Client: The target is a bacterial HMA domain-containing protein: MEKITVKIEGMMCGMCEAHINDVIRRIYPKAKKLVVSRKRNEAAFVSDEPVDEETLRKSIAETGYTFVSYASEPYEKKGLFG

The starting antibody Fv is: VH: QVQLVQSGAEVKKPGASVKVSCRASGYTFTDHDISWVRQAPGQGLEWMGWIFARDDDTDYSQKLQGRVTMTTDTSTNTVYMELRTLQSDDTAVYYCARIPYLFPGAKPEYYEFVWGQGTTVTVSS VL: DVVMTQSPLSLPVTLGQPASISCRSSQSLSSSYGLRALNWFQQGPGQSPRRLIYKASNRDSGVPDRFSGSGSGTDFTLKISRVEAEDVGVYYCMQSLNGAWTFGGGTKVEIK

Co-folded model of the target and the binder:
Amino acid sequence: MEKITVKIEGMMCGMCEAHINDVIRRIYPKAKKLVVSRKRNEAAFVSDEPVDEETLRKSIAETGYTFVSYASEPYEKKGLFG
Amino acid sequence: QVQLVQSGAEVKKPGASVKVSCRASGYTFTDHDISWVRQAPGQGLEWMGWIFARDDDTDYSQKLQGRVTMTTDTSTNTVYMELRTLQSDDTAVYYCARIPYLFPGAKPEYYEFVWGQGTTVTVSS
Amino acid sequence: DVVMTQSPLSLPVTLGQPASISCRSSQSLSSSYGLRALNWFQQGPGQSPRRLIYKASNRDSGVPDRFSGSGSGTDFTLKISRVEAEDVGVYYCMQSLNGAWTFGGGTKVEIK
Repeated sequence: MEKITVKIEGMMCGMCEAHINDVIRRIYPKAKKLVVSRKRNEAAFVSDEPVDEETLRKSIAETGYTFVSYASEPYEKKGLFG
Repeated sequence: QVQLVQSGAEVKKPGASVKVSCRASGYTFTDHDISWVRQAPGQGLEWMGWIFARDDDTDYSQKLQGRVTMTTDTSTNTVYMELRTLQSDDTAVYYCARIPYLFPGAKPEYYEFVWGQGTTVTVSS
Repeated sequence: DVVMTQSPLSLPVTLGQPASISCRSSQSLSSSYGLRALNWFQQGPGQSPRRLIYKASNRDSGVPDRFSGSGSGTDFTLKISRVEAEDVGVYYCMQSLNGAWTFGGGTKVEIK
């Protein structure tokens, strides 16, 4: 599994968070632990499937918010609550 | 059409608290944040924080963290800003402002940055 | 925190003449992906602020076309092509890069 973190600027409002959440859920309906936070300027989620950075970038750009950076790192679920 | 109407002027002593109301109309209250901005006499604008009416999530300026609390009442479409432990340098005009929703395809009124009329709070001994 | 610096602090102008206000930020408000997190506000005497410009160069609804914004990175400019009596007031830039806002110190425009 991979943990994906996208840095996003310009999310000035709560509806902005909800909109980005919906965009990511539409592209990756199986995404786990999806959190969109304007306080942290990011969207983060865990995926069992390959994530295409360019597809994500284009979809976020269509919202009018700014894609800043993308990171992917291995994610290991240890079988705890979570 | 979109309006924010604030409560009247307040005079307080140091150490007291003040609670300013901001009543919203002309839009879906739970679709927008309300931000608070204050302006001391002869000074510039200072951001205090925002509240999102849908879930009551907040963010406060670092300077005011611990002294400010924002709440909503969705039955009256009203936001409250409470500032505690007042000092003389809290004397200011306090504005509420509706944060626009800048999303392609949103209704035109969602793009408006709307301010309340301001509430003068005077803190003096 | 992002520091916003405006100049000049006071700008006396003759009616019908151009005016220019500078705003500088301590860190970039733009990115290679088209971010422009800079806004301009106008506050007339005894009035609430009003947004003029968002995303550095977009005029808000009902804002006359004599107002224009430009710039990127850390340097931004608001221009009034021909100052009118109603333009008297204080102008503020504001960064919206992250959740917390920072305003510039203001520029007072007054008729000479």

Where do they meet?

Consultant: Mainly at target residues E9 to H19, R38 to N41, and around T66. The gains, losses and ties described here, like the structures, are computed rather than measured. Numbering is sequential along each chain. HC and LC mark the antibody's heavy and light chains, and unmarked residues are the target's.

Client: What about LC L to I at position 35 and LC N to V at position 98? The leucine rests against E9 and T66; the asparagine hydrogen-bonds to N41.

Consultant: Predicted affinity is far lower. No reliable pose emerges, though valine's side chain cannot supply that hydrogen bond, which may contribute.

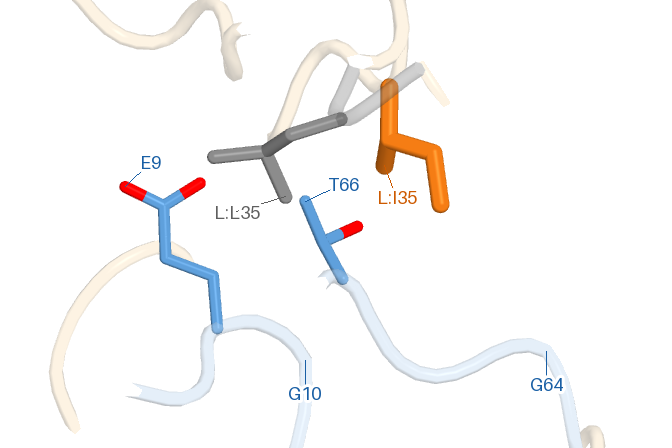
LC L to I at position 35, with the old side chain gray, the new orange, and target E9, G10, G64 and T66 blue. Here and below, any dashes link polar atoms that lie close in one sampled model; the text counts only contacts that most of the models share.

Client: HC D to I at position 33, with LC S to V at position 31? The aspartate contacts C13, hydrogen-bonds to G14's backbone and salt-bridges R38; the serine grazes T66.

Consultant: Computed binding goes down sharply, and placement is uncertain. Losing aspartate's polar anchoring is a plausible cause.

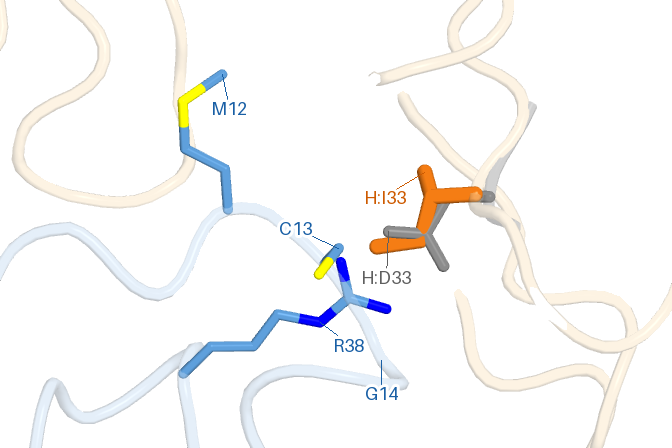
HC D to I at position 33, overlaid on the template's pose beside C13, G14 and R38.

Client: HC P to G at position 104, with LC G to D at position 99? The proline brushes E62 and T63, the glycine R38 and N41.

Consultant: This design ranks far lower, without a dependable pose. Both edits change backbone freedom, so loop shape may suffer.

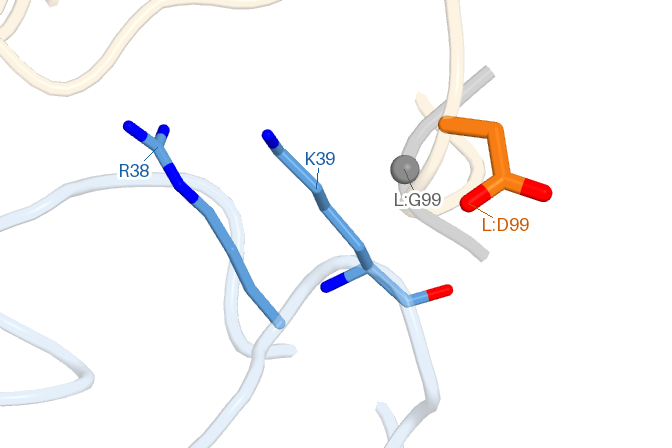
LC G to D at position 99, near R38 and K39.

Client: HC D to L at position 31, with HC I to W at position 99? The aspartate skims M15; the isoleucine lies against M12.

Consultant: Predicted affinity is about unchanged, so the template stays. Leucine meets M15 and tryptophan covers M12 and C13, but losses elsewhere, including HC F103 against H19, may offset that.

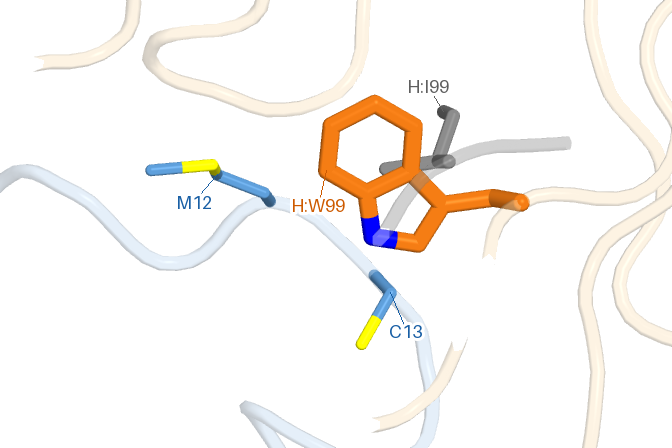
HC I to W at position 99, beside M12 and C13.

Client: HC F to Y at position 52, with LC Y to L at position 33? The phenylalanine covers G14 and M15; the tyrosine meets R57, F67 and V68.

Consultant: The pair is expected to reduce affinity. The pose is too uncertain to show why.

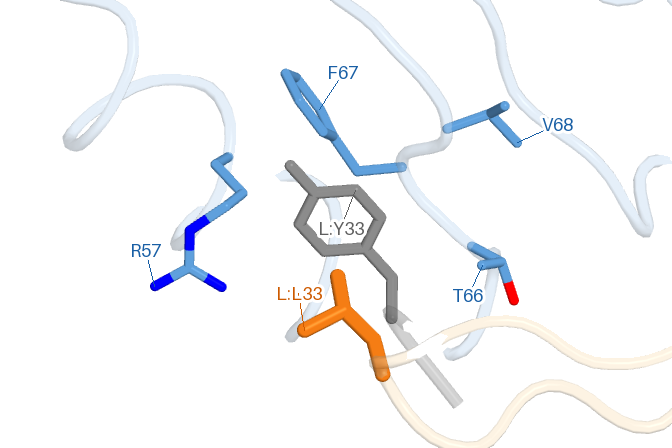
LC Y to L at position 33, overlaid on the template's pose near R57, F67 and V68.

Client: HC R to F at position 54, with LC K to V at position 55? The originals just reach M15 and G64, respectively.

Consultant: The modelled interaction gets weaker, with no clear placement. Two positive charges disappear, but such light contacts explain little.

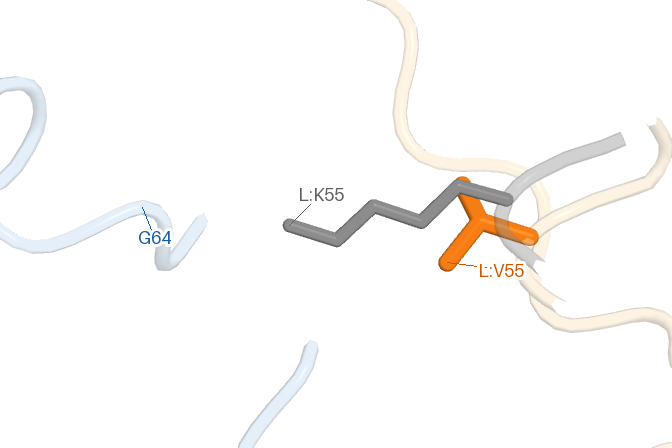
LC K to V at position 55, near G64.

Client: HC R to K at position 54, with LC L to S at position 97? The arginine grazes M15; the leucine leans on E9.

Consultant: It ranks about level, and neither edit is kept. Lysine still grazes M15, while serine leaves E9 and brushes N41, suggesting that leucine's contact is dispensable.

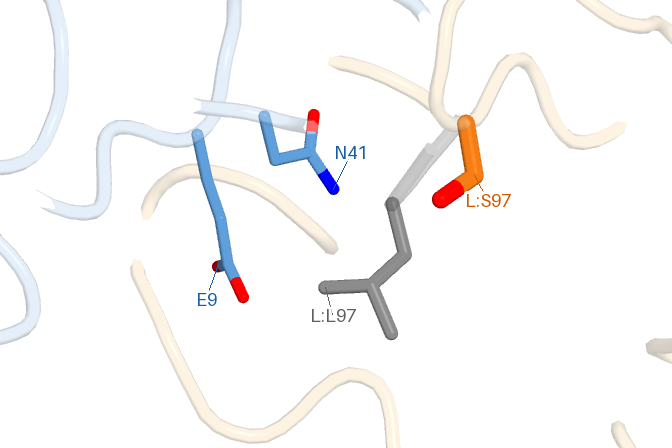
LC L to S at position 97, with E9 and N41.

Client: HC R to S at position 54, beside M15, with HC Y to N at position 101, where the ring covers C13 and M15?

Consultant: Predicted affinity is much lower. No trustworthy pose results; asparagine probably cannot replace the ring's broad contact with those sulfur-containing residues.

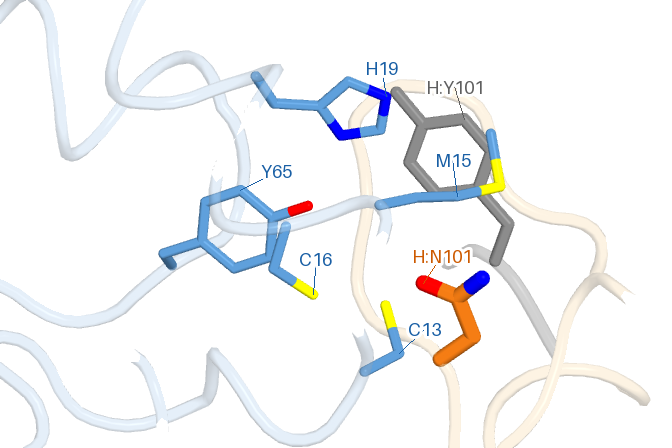
HC Y to N at position 101, near C13, M15 and H19.

Client: And HC Y to N at position 101 with HC R to K at position 54, starting from those same contacts?

Consultant: It also ranks far lower, its placement unresolved. Since this lysine is tolerated in another pairing, suspicion falls on losing the tyrosine.

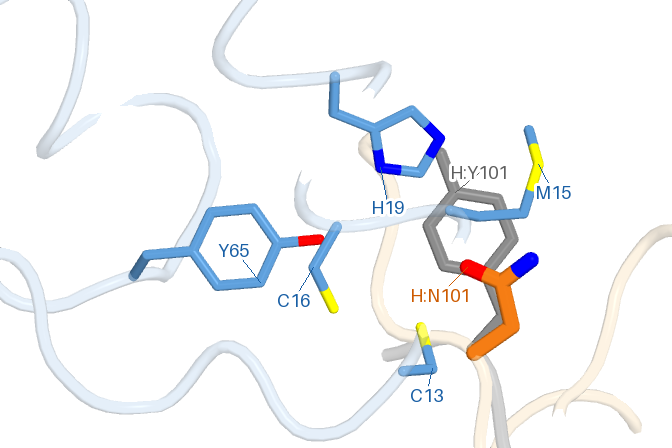
HC Y to N at position 101, among C13, M15, C16, H19 and Y65.

Client: HC W to Y at position 50, with LC Y to P at position 33? The tryptophan lies along R38 and K39; the old tyrosine meets R57, F67 and V68.

Consultant: Computed binding goes up, and this becomes the template. HC Y50 contacts and hydrogen-bonds to R38, while LC P33 makes no lasting contact. The pose shifts, perhaps to a better fit, but neither edit can claim sole credit.

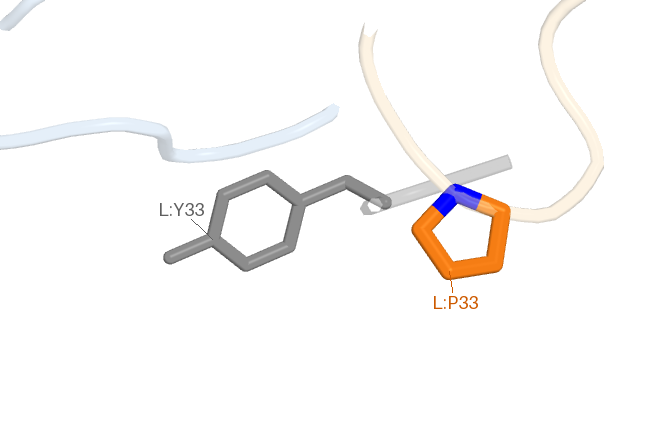
LC Y to P at position 33, with the old binder overlaid on the new pose and no target residue close enough to draw.

Client: HC D to E at position 57, with LC R to K at position 36? The aspartate sits near the similarly charged E17; the arginine has no stable contact.

Consultant: These are expected to enhance affinity, and both join the template. HC E57 remains near E17 but salt-bridges R38, plausibly through its longer reach. LC K36 has no steady target partner.

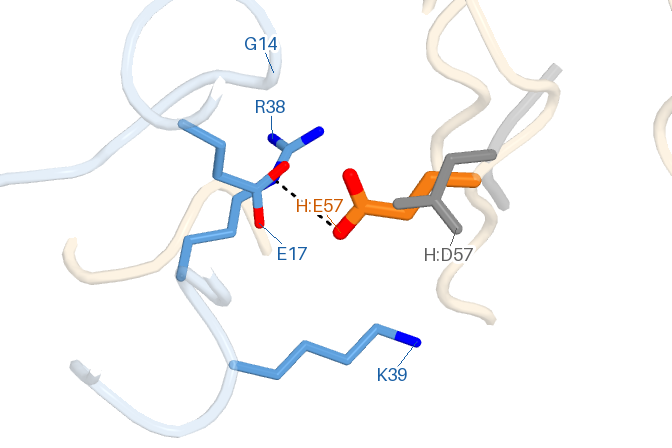
HC D to E at position 57, with E17, R38 and K39.

Client: HC Y to F at position 101, with LC N to M at position 98? The originals now rest against M15 and R38, respectively.

Consultant: The design ranks lower. Phenylalanine touches C13 and M15, and methionine lies against N41. Both still make contact, so their missing polar groups may matter.

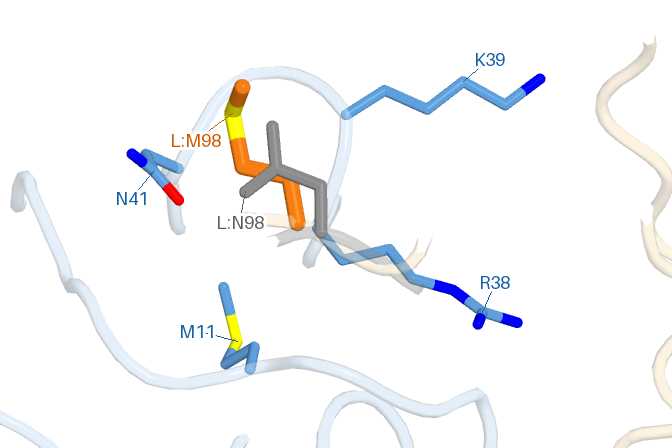
LC N to M at position 98, near R38 and N41.

Client: HC H to F at position 32, with HC D to Y at position 55? Neither original consistently touches the target.

Consultant: The modelled interaction gets stronger, giving a new template. HC Y55 settles against A18, while HC F32 makes no steady contact. HC Y101 also gains C16 and a hydrogen bond to H19, so fuller coverage of this helix may explain the gain.

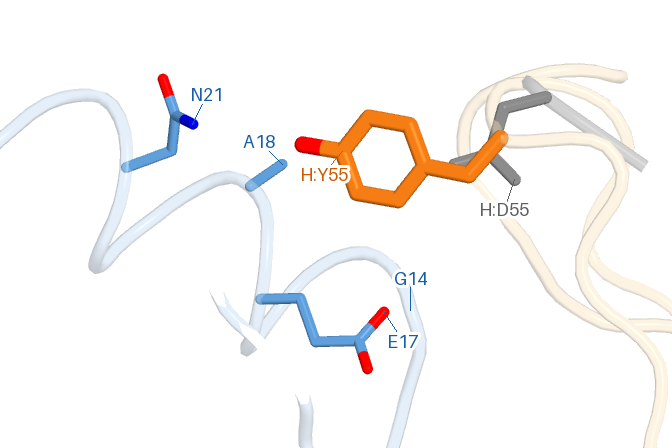
HC D to Y at position 55, near E17, A18 and N21.

Client: LC S to T at position 32, with LC G to K at position 99? The serine skims G64 and T66; the glycine shares a backbone hydrogen bond with M12.

Consultant: Computed binding goes down steeply. Threonine meets T66, but lysine only grazes K39, and the bonds to M12 and H19 vanish. Both replacements of this glycine accompany large losses, suggesting little tolerance for a side chain.

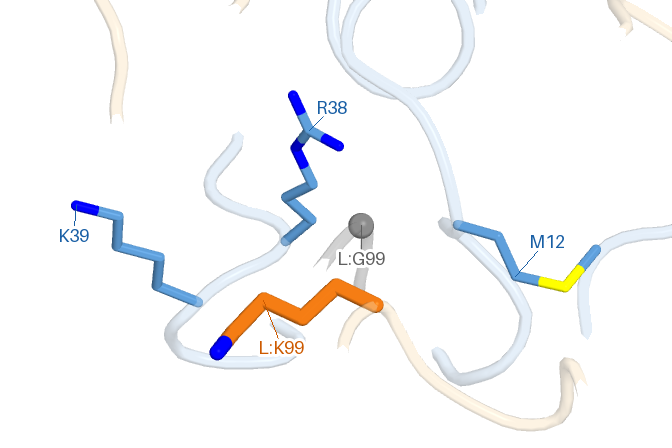
LC G to K at position 99, with M12, R38 and K39.

Client: HC Y to D at position 55, with HC Y to D at position 101? The first covers A18; the second contacts C13, M15 and C16 and hydrogen-bonds to H19.

Consultant: Predicted affinity is lower. HC D55 sits near negative E17, and HC D101 keeps C13 and H19 but loses M15 and C16. Repulsion and reduced packing may both contribute.

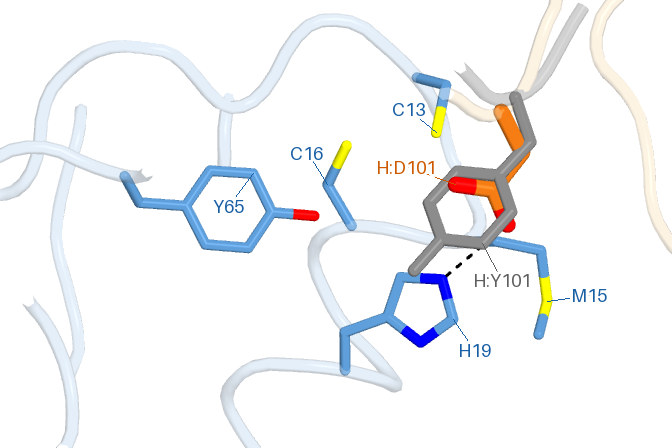
HC Y to D at position 101, near C13, M15, C16 and H19.

Client: HC E to F at position 57, with HC Y to W at position 101? The glutamate pairs with R38; the tyrosine has those same contacts.

Consultant: The modelled interaction gets much weaker. Phenylalanine merely brushes E17, and tryptophan retains only M15. The lost salt bridge and an oversized ring are likely causes.

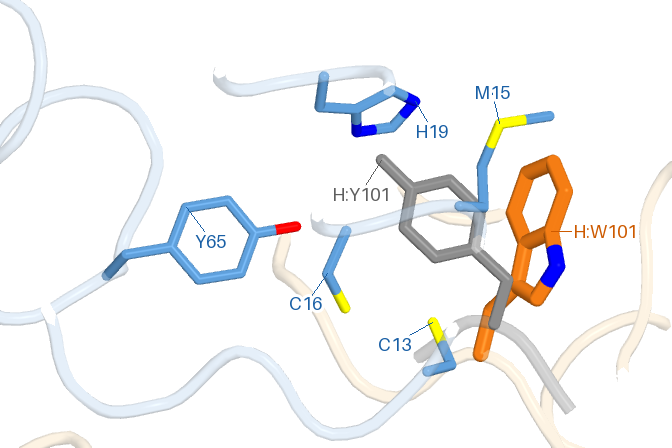
HC Y to W at position 101, near C13, M15, C16 and H19.

Client: HC Y to F at position 50, with HC R to K at position 54? The tyrosine hydrogen-bonds to R38; the arginine now lies against M15.

Consultant: Computed binding holds roughly steady, and the template stays. Phenylalanine still rests on R38, while lysine leaves M15. The hydroxyl seems optional, though a new salt bridge from HC D59 to K39 may compensate.

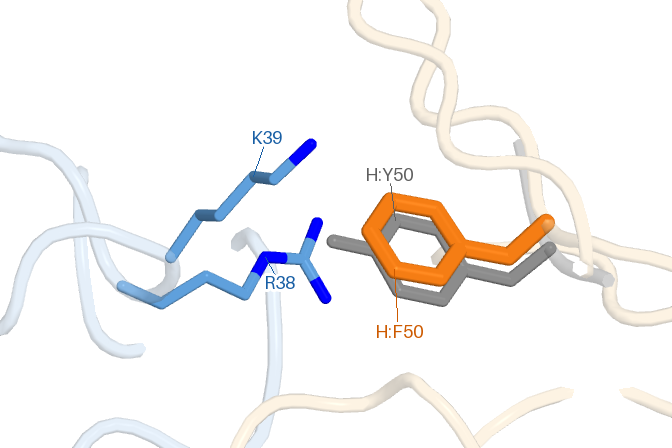
HC Y to F at position 50, beside R38 and K39.

Client: HC Y to S at position 50, with HC Y to W at position 55? These tyrosines contact R38 and A18, respectively.

Consultant: It ranks lower. Tryptophan spans E17 and A18, but serine scarcely reaches R38, and LC hydrogen bonds to the R38 and M12 backbones disappear. A ring against R38 may support that arrangement.

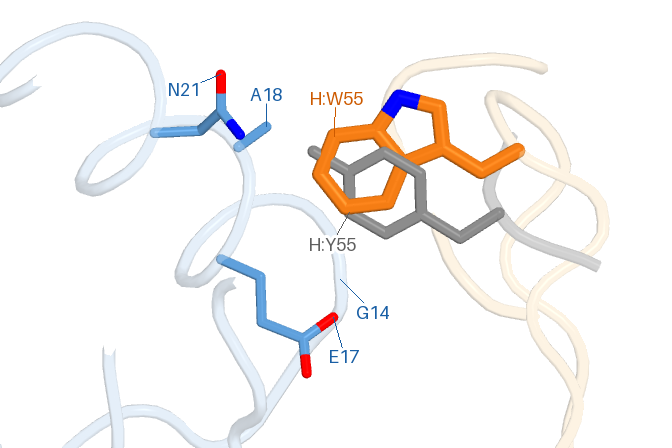
HC Y to W at position 55, near E17 and A18.

Client: Which design ranks highest overall?

Consultant: The template carrying HC F32, HC Y50, HC Y55, HC E57, LC P33 and LC K36: VH: QVQLVQSGAEVKKPGASVKVSCRASGYTFTDFDISWVRQAPGQGLEWMGYIFARYDETDYSQKLQGRVTMTTDTSTNTVYMELRTLQSDDTAVYYCARIPYLFPGAKPEYYEFVWGQGTTVTVSS VL: DVVMTQSPLSLPVTLGQPASISCRSSQSLSSSPGLKALNWFQQGPGQSPRRLIYKASNRDSGVPDRFSGSGSGTDFTLKISRVEAEDVGVYYCMQSLNGAWTFGGGTKVEIK

Its predicted affinity is far higher than the starting design's, with moderate confidence in the modelled interface.

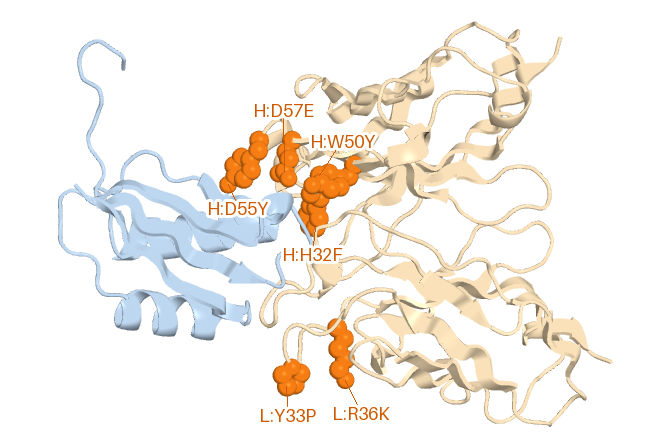
The final complex, with the target pale blue, the binder pale orange and side chains differing from the start as orange spheres.

Client: What does this target want from a binder?

Consultant: The predictions favor surrounding R38 with acids, HC D33 and HC E57, plus tyrosine or phenylalanine at HC position 50. They favor aromatic cover from C13 to H19: HC F52 on G14, HC Y55 on A18, HC F103 on H19, and especially HC Y101, which combines packing with a hydrogen bond. LC N98 and the small LC G99 supply hydrogen bonds to the target's backbone.

Because the edits come in pairs, individual roles remain inferences. Still, the predictions argue against hydrophobic replacements for those acids or LC N98, a small residue at HC position 50, an acid at HC position 55, charged side chains at LC position 99, and giving up HC Y101.